Student: How does a minibinder grip a helical surface where oily side chains, which favor burial, sit among charged ones that need water or a partner? That is the problem on this bacterial VapC45 PIN like domain-containing protein.

Target sequence: MKKLLFDENISQRLVEFVNRESRLVEMAHIRQRGWSGLPDNQWIPKATQQGFVIVTGDRNETTRGYTTADLKAMGARVILLGQFWDHLGRWERAKWLVNHIEAIVNLANGMPNGTVYLVNKRGKHRAL

Starting binder: MLNIYDIDFSKYKGKKSKLKEIFEFLDELADKGELEIKDIDSDDEFIEFFEIAFKIIKEKLKQ

The two are predicted to dock like this:
């Protein structure tokens, strides 16, 4: 079973709640790991080495110095939430995550090293 | 802003305290206007609401 690591743009309290109430896989948050202050080029390799699939709503990782190609080349496993995520309020983000967490876990369990998926509002994915 | 103790949890029809089913129950109440969430400004207040709701439903199902 793959374990998930959620980025800061997904609420830590929501992740902890979903983890506790669903009990699907280990779900960790970047803040729990003490990595919140680290640049992407430091925490993403650590998460990858520890076997995490990274879940994040920040599709602009390329502007922070890590492109999709960079993520693939380092062997990362990344699930990007599409642009819809930016426009959801607190209730809607909780609803979406609750409704799709099983699908996200199933997707994560099948991800080879160096895979980046984009997930849309309906929970469908495509490889980048 | 919502008083969770005004919610009629006897209307919950699920047989188990499953995350998705409980959330769907609460979401249906919000769609009907029976649940109002407009003044929840923090993750702590928001999640505490769900923690209380889940606790109530789990207790109801213990029989």
């Amino acid at each position: 079973m793959k374990k998930l690591l959620f980025d800061e743009n997904i609420s830590q309290r929501l992740v902890e709640f979903v983890n506790r109430e669903s009990r699907l896989v280990e779900m960790a948050h970047i803040r729990q790991r003490g990595w919140s202050g680290l640049p992407d080029n430091q925490w993403i390799p650590k998460a990858t080495q520890q076997g995490f699939v990274i879940v994040t709503g920040d599709r602009n990782e390329t502007t922070r110095g890590y492109t999709t190609a960079d993520l693939k080349a380092m062997g990362a496993r990344v699930i990007l939430l599409g642009q819809f995520w930016d426009h959801l309020g607190r209730w809607e983000r909780a609803k979406w995550l609750v409704n799709h967490i099983e699908a996200i876990v199933n997707l994560a369990n099948g991800m080879p090293n160096g895979t980046v998926y984009l997930v849309n509002k309906r929970g469908k994915h495509r490889a980048l | 802003m919502l008083n969770i103790y005004d919610i009629d949890f006897s209307k919950y029809k699920g047989k188990k305290s499953k995350l998705k089913e409980i959330f769907e129950f609460l979401d249906e109440l919000a769609d009907k206007g029976e649940l109002e969430i407009k003044d929840i400004d923090s993750d702590d207040e928001f999640i505490e609401f769900f923690e209380i709701a889940f606790k109530i439903i789990k207790e109801k199902l213990k029989q």

Tutor: The starting design lays two helices and their connecting loop across the site. Every structure and effect here is a computer prediction, untested by experiment. Each candidate is compared with the incumbent, the best design so far.

Student: What happens with glutamine in place of the binder's Met1, a loop residue with no lasting target contact?

Tutor: The candidate is predicted to bind more weakly and has no reliable docked arrangement. The contacts don't explain why.

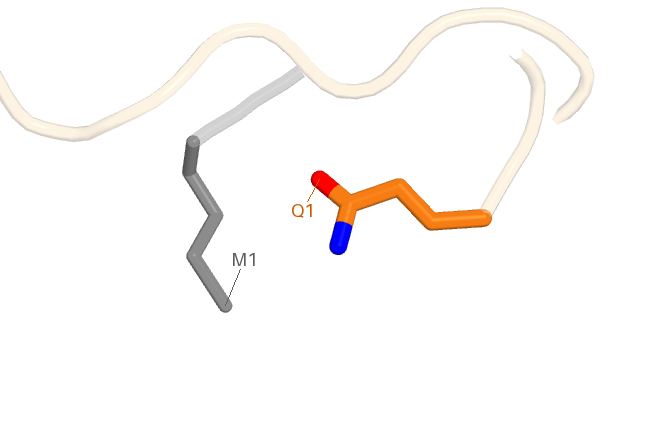
Glutamine replacing Met1, overlaid on the earlier pose, with the old side chain gray, the new one orange and no target residue (otherwise blue) near enough to draw. Only one of the repeated predictions is pictured each time, with dashes for its possible hydrogen bonds; the description keeps to bonds found in a majority of the models.

Student: The binder's Phe54, in helix 2, rests against target Phe17 and Glu21. What about arginine there?

Tutor: Computed binding goes down, and the placement becomes uncertain. Arginine could in principle pair with Glu21, but covering Phe17 with a ring probably matters more.

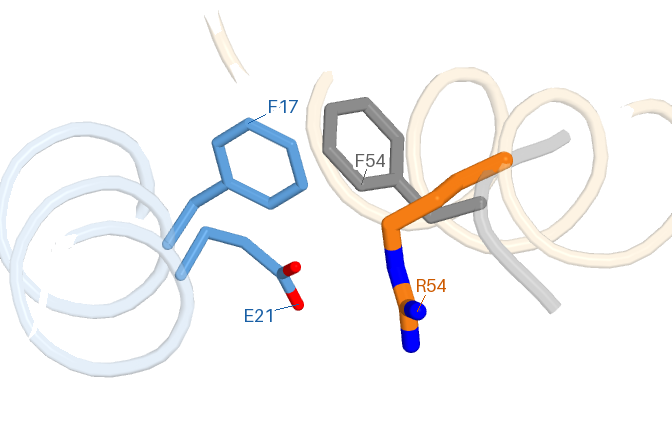
Arginine replacing Phe54, with target Phe17 and Glu21.

Student: And isoleucine in place of Leu19, which reaches from helix 1 to the target's Phe17, Val18, Glu21, Ser22 and Val98?

Tutor: Predicted binding is about the same, so leucine stays. Isoleucine keeps these neighbors except Ser22, suggesting that a similarly sized aliphatic group serves equally well.

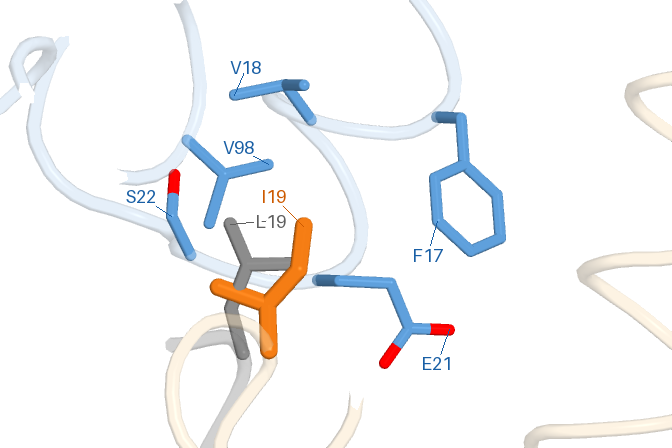
Isoleucine replacing Leu19, with target Phe17, Val18, Glu21, Ser22 and Val98.

Student: Ser42, in the binder's loop, grazes target Arg90. What does tryptophan do there?

Tutor: It is expected to reduce affinity, and no dependable pose emerges. The large ring may not fit so close to the target.

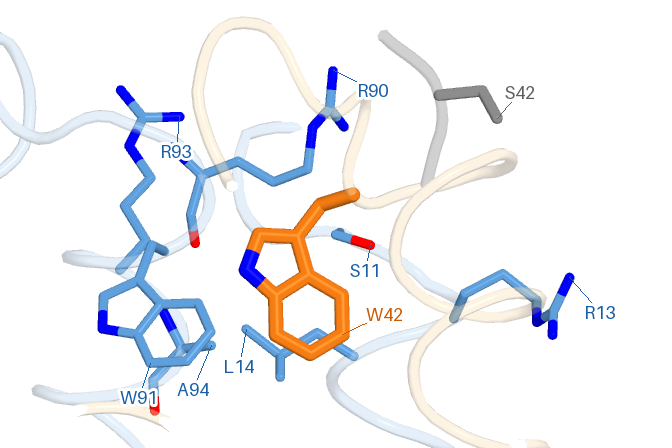
Tryptophan replacing Ser42, overlaid on the earlier pose, with target Ser11, Arg13, Leu14, Arg90, Trp91, Arg93 and Ala94.

Student: What about serine in place of Lys20, on helix 1, which brushes target Val98 and Asn99?

Tutor: Computed binding drops, again without a trustworthy pose. Such light contacts explain little, though serine may support the helix less well than a longer side chain.

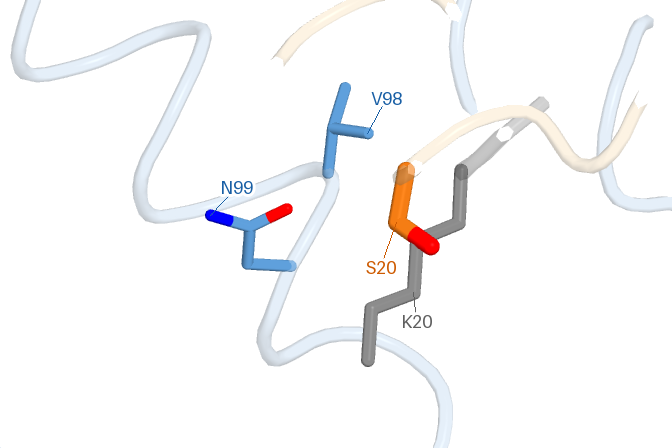
Serine replacing Lys20, with target Val98 and Asn99.

Student: The binder's loop residue Asp41 makes a backbone hydrogen bond to target Arg90. Suppose it becomes lysine?

Tutor: Predicted binding hardly moves, and the incumbent stands. The bond survives the charge reversal, presumably because it uses the main chain.

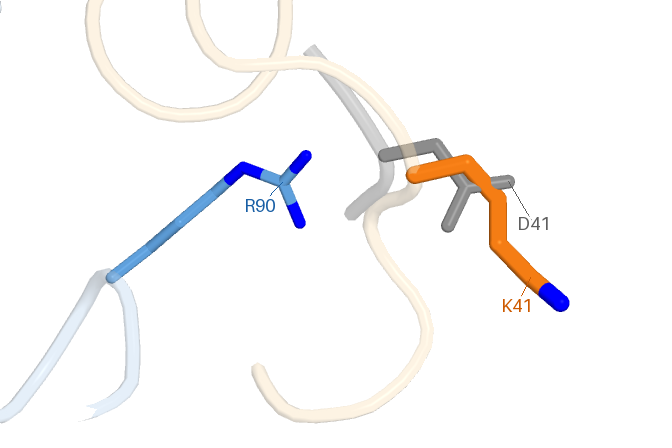
Lysine replacing Asp41, with target Arg90.

Student: On helix 2, Ile47 contacts the target's Arg13, Leu14 and Phe17, while Glu48 skims Arg13. What about methionine in place of Ile47 with aspartate in place of Glu48?

Tutor: This candidate is predicted to bind more tightly and becomes the incumbent. Met47 lies against Arg13 and Leu14, Asp48 forms a salt bridge with Arg13, and the binder's Asp44 adds a backbone hydrogen bond to that arginine. Better engagement of Arg13 is a plausible reason, but neither mutation can be credited alone.

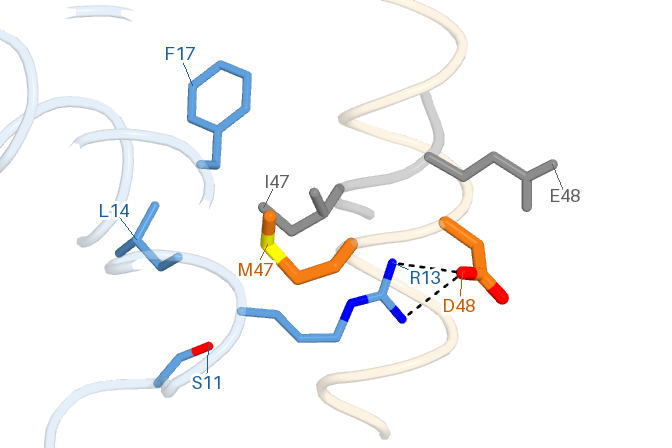
Methionine and aspartate replacing Ile47 and Glu48, with target Ser11, Arg13, Leu14 and Phe17.

Student: In helix 1, Leu19 now touches target Phe17, Glu21, Ser22 and Val98, and Asp31 has no regular partner. What if they become phenylalanine and glutamate, respectively?

Tutor: Computed binding goes down. Phe19 also reaches target Val18, while Glu31 stays out of contact. The ring may be too bulky, although the two effects cannot be separated.

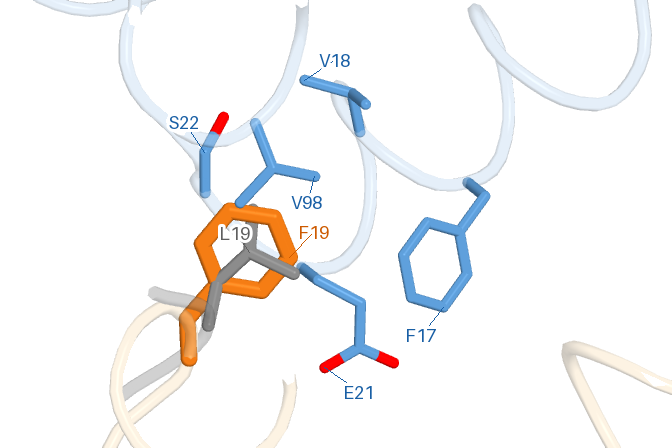
Phenylalanine replacing Leu19, with target Phe17, Val18, Glu21, Ser22 and Val98.

Student: Asp27, in helix 1, hydrogen-bonds to target Trp91 and forms a salt bridge with Lys95, while the loop's Ile40 bonds to target Arg90 through its backbone. What about proline in place of Asp27 with valine in place of Ile40?

Tutor: The pair is expected to reduce affinity. Val40 keeps the backbone bond, Pro27 touches Trp91 and Lys95 without polar bonds, and the binder's Phe23 loses Trp91. Proline may distort the helix, but valine could contribute too.

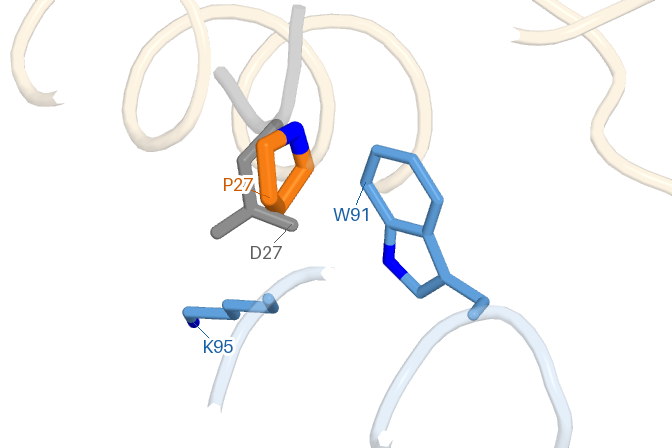
Proline replacing Asp27, with target Trp91 and Lys95.

Student: And aspartate in place of Ser17, a binder loop residue with no persistent target contact?

Tutor: Computed binding is essentially unchanged, so serine remains. The aspartate finds no target partner either.

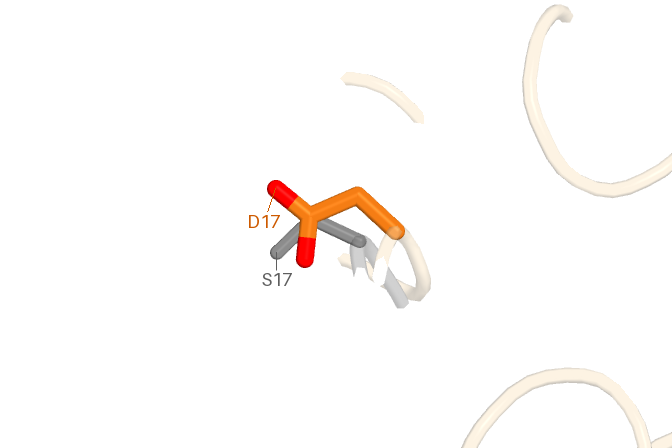
Aspartate replacing Ser17, with no target residue near enough to draw.

Student: What if the binder's Asp27, with its bonds to target Trp91 and Lys95, becomes leucine?

Tutor: It is predicted to bind about as tightly, and aspartate is retained. Leucine lies against both residues, so nonpolar contact may compensate for the lost bonds. Losing those bonds is therefore unlikely to explain the proline candidate by itself.

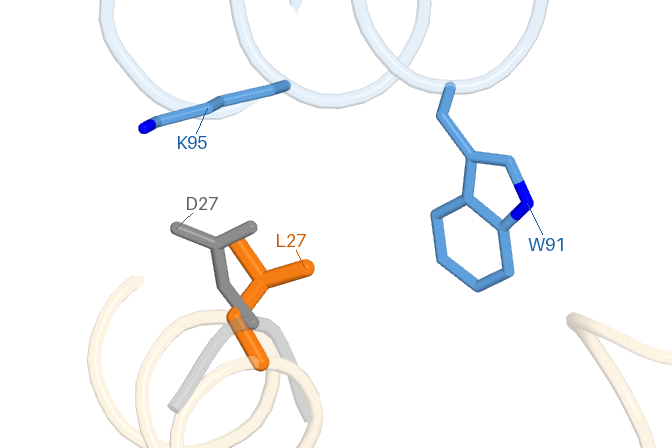
Leucine replacing Asp27, with target Trp91 and Lys95.

Student: Phe23, on helix 1, nestles among the target's Trp91, Ala94, Lys95 and Val98. What does aspartate do there?

Tutor: That candidate is predicted to bind more weakly. Asp23 touches Lys95 and Asn99 but abandons Trp91, Ala94 and Val98. A small charged group is probably a poor cover for this oily patch.

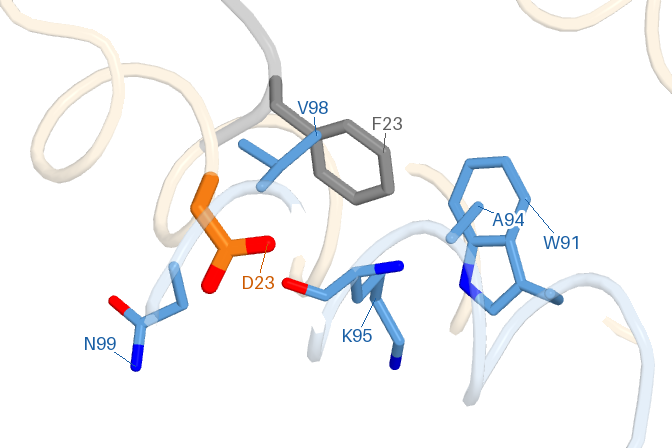
Aspartate replacing Phe23, with target Trp91, Ala94, Lys95, Val98 and Asn99.

Student: What about valine in place of Ala30, a helix 1 residue with no consistent target contact?

Tutor: Computed binding goes up, making this the incumbent. Val30 reaches target Trp91, and the binder's Asp27 trades its hydrogen bond to that ring for packing. The extra methyl groups likely help bury the tryptophan.

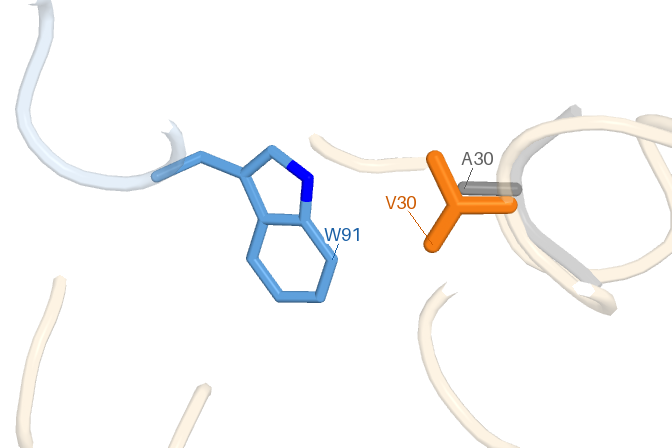
Valine replacing Ala30, with target Trp91.

Student: The binder's Asp27 now leans on target Trp91 and pairs with Lys95. What about glutamate?

Tutor: Expected affinity stays level, and the mutation is left behind. Glu27 touches both residues without the salt bridge, another sign that this ion pair is dispensable.

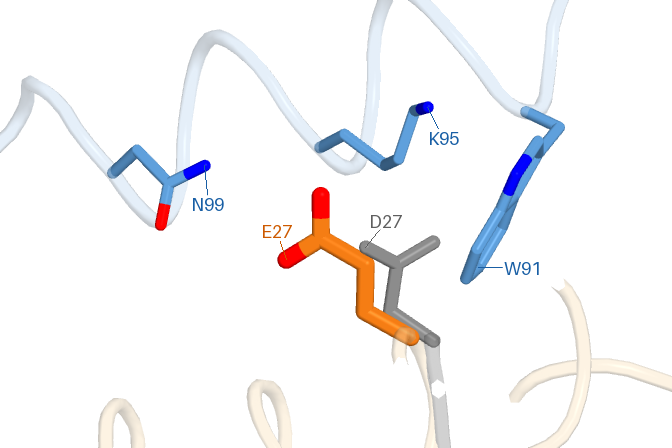
Glutamate replacing Asp27, with target Trp91, Lys95 and Asn99.

Student: And glutamine in place of the binder's Lys20, still at the fringe of target Val98 and Asn99?

Tutor: Predicted binding is similar, so lysine stays. Glutamine makes the same faint contacts. Given the serine result, length or helix preference may matter more here than charge.

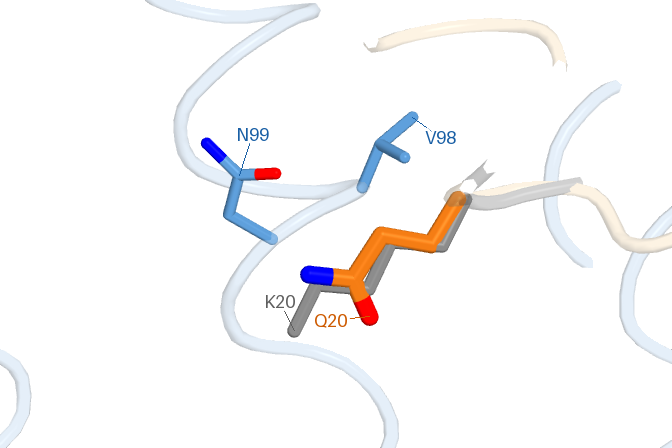
Glutamine replacing Lys20, with target Val98 and Asn99.

Student: The binder's Val30 touches target Trp91, and Lys58, in helix 2, forms a salt bridge with target Glu21. What about serine in place of Val30 with glutamate in place of Lys58?

Tutor: Computed binding goes down sharply. Ser30 loses the tryptophan, and Glu58 puts a negative charge beside Glu21. Lost packing and repulsion could both contribute, in unknown shares.

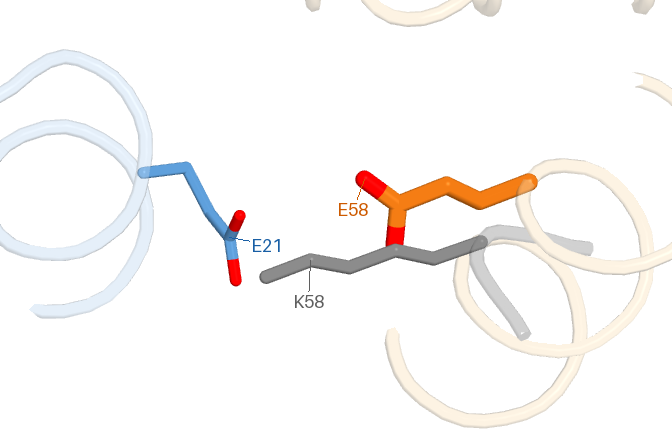
Glutamate replacing Lys58, with target Glu21.

Student: Phe46, in helix 2, sits against the target's Arg90, Trp91 and Ala94. What does leucine do there?

Tutor: It is expected to enhance affinity greatly and gives the new incumbent. Leu46 keeps Arg90 and Trp91 but releases Ala94. The binder's Leu35 and Ile40 now reach Trp91, and Asp27 regains its hydrogen bond to it. The smaller side chain seems to let the loop close around the tryptophan.

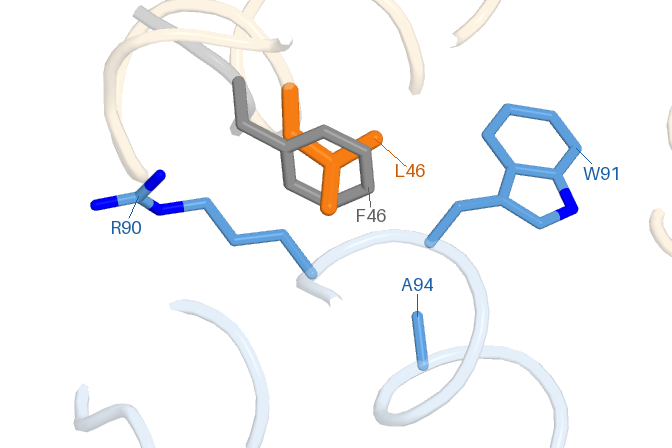
Leucine replacing Phe46, with target Arg90, Trp91 and Ala94.

Student: What about isoleucine in place of Phe9, a binder loop residue without stable target contact?

Tutor: This is predicted to bind much more weakly. Ile9 makes no lasting contact either, but the binder's Leu26 and Leu35 lose target Trp91, and Ile40 loses its bond to target Arg90. Phe9 may support the fold that positions them.

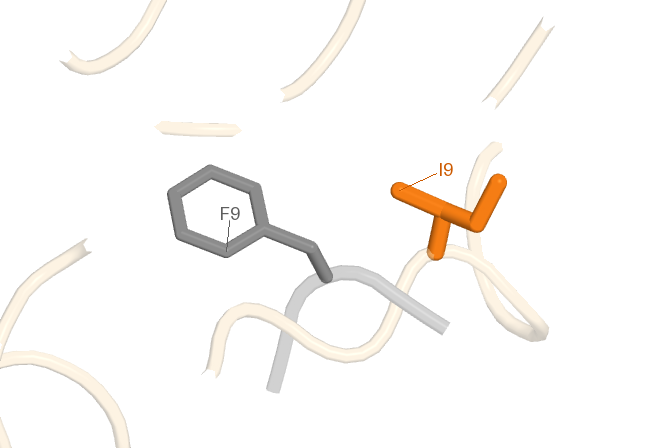
Isoleucine replacing Phe9, with no target residue near enough to draw.

Student: The binder's Asp27 bonds to target Trp91 and Lys95, and Asp41 now just grazes target Arg90. What about glutamate in place of Asp27 with lysine in place of Asp41?

Tutor: Computed binding holds steady, as does the incumbent. Glu27 keeps both bonds and Lys41 remains peripheral, consistent with each mutation's neutral result alone.

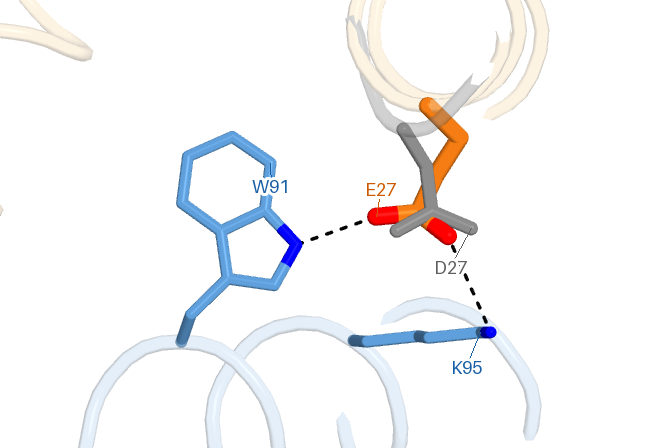
Glutamate replacing Asp27, with target Trp91 and Lys95.

Student: Which design is best overall?

Tutor: The one carrying Val30, Leu46, Met47 and Asp48. It is predicted to bind far more tightly than the start, with a confidently modelled interface.

Final binder: MLNIYDIDFSKYKGKKSKLKEIFEFLDELVDKGELEIKDIDSDDELMDFFEIAFKIIKEKLKQ

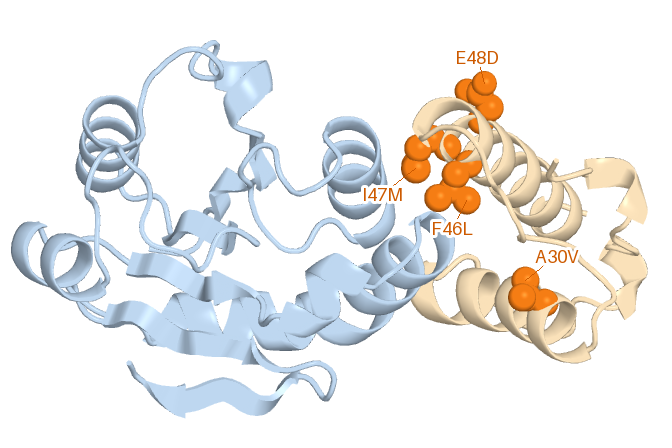
The final complex, with the target pale blue, the binder pale orange and the side chains that differ from the start as orange spheres.

Student: So what does this target want from a binder?

Tutor: Above all, the predictions favor a snug hydrophobic collar around target Trp91. The binder supplies it with Phe23, Leu26, Val30, Leu35, Ile37, Ile40, Leu46, Phe49 and Phe50. Fit seems to count for more than bulk, since valine beats alanine at position 30 but leucine beats phenylalanine at 46. Target Phe17 is covered by the binder's Met47, Phe50 and Phe54, and binder position 19 suits a medium aliphatic side chain beside target Val18 and Val98.

Around that core, the favored design matches charges: its Asp44 and Asp48 meet target Arg13, Glu51 meets target Arg20, and Lys58 meets target Glu21. Binder positions 27 and 41 are more forgiving. The predictions argue against charged replacements for Phe23 or Phe54, tryptophan at 42 and serine at 20, and less certainly against phenylalanine at 19, proline at 27 and an acid at 58. They also favor keeping the binder's Met1 and Phe9, even though neither holds on to the target.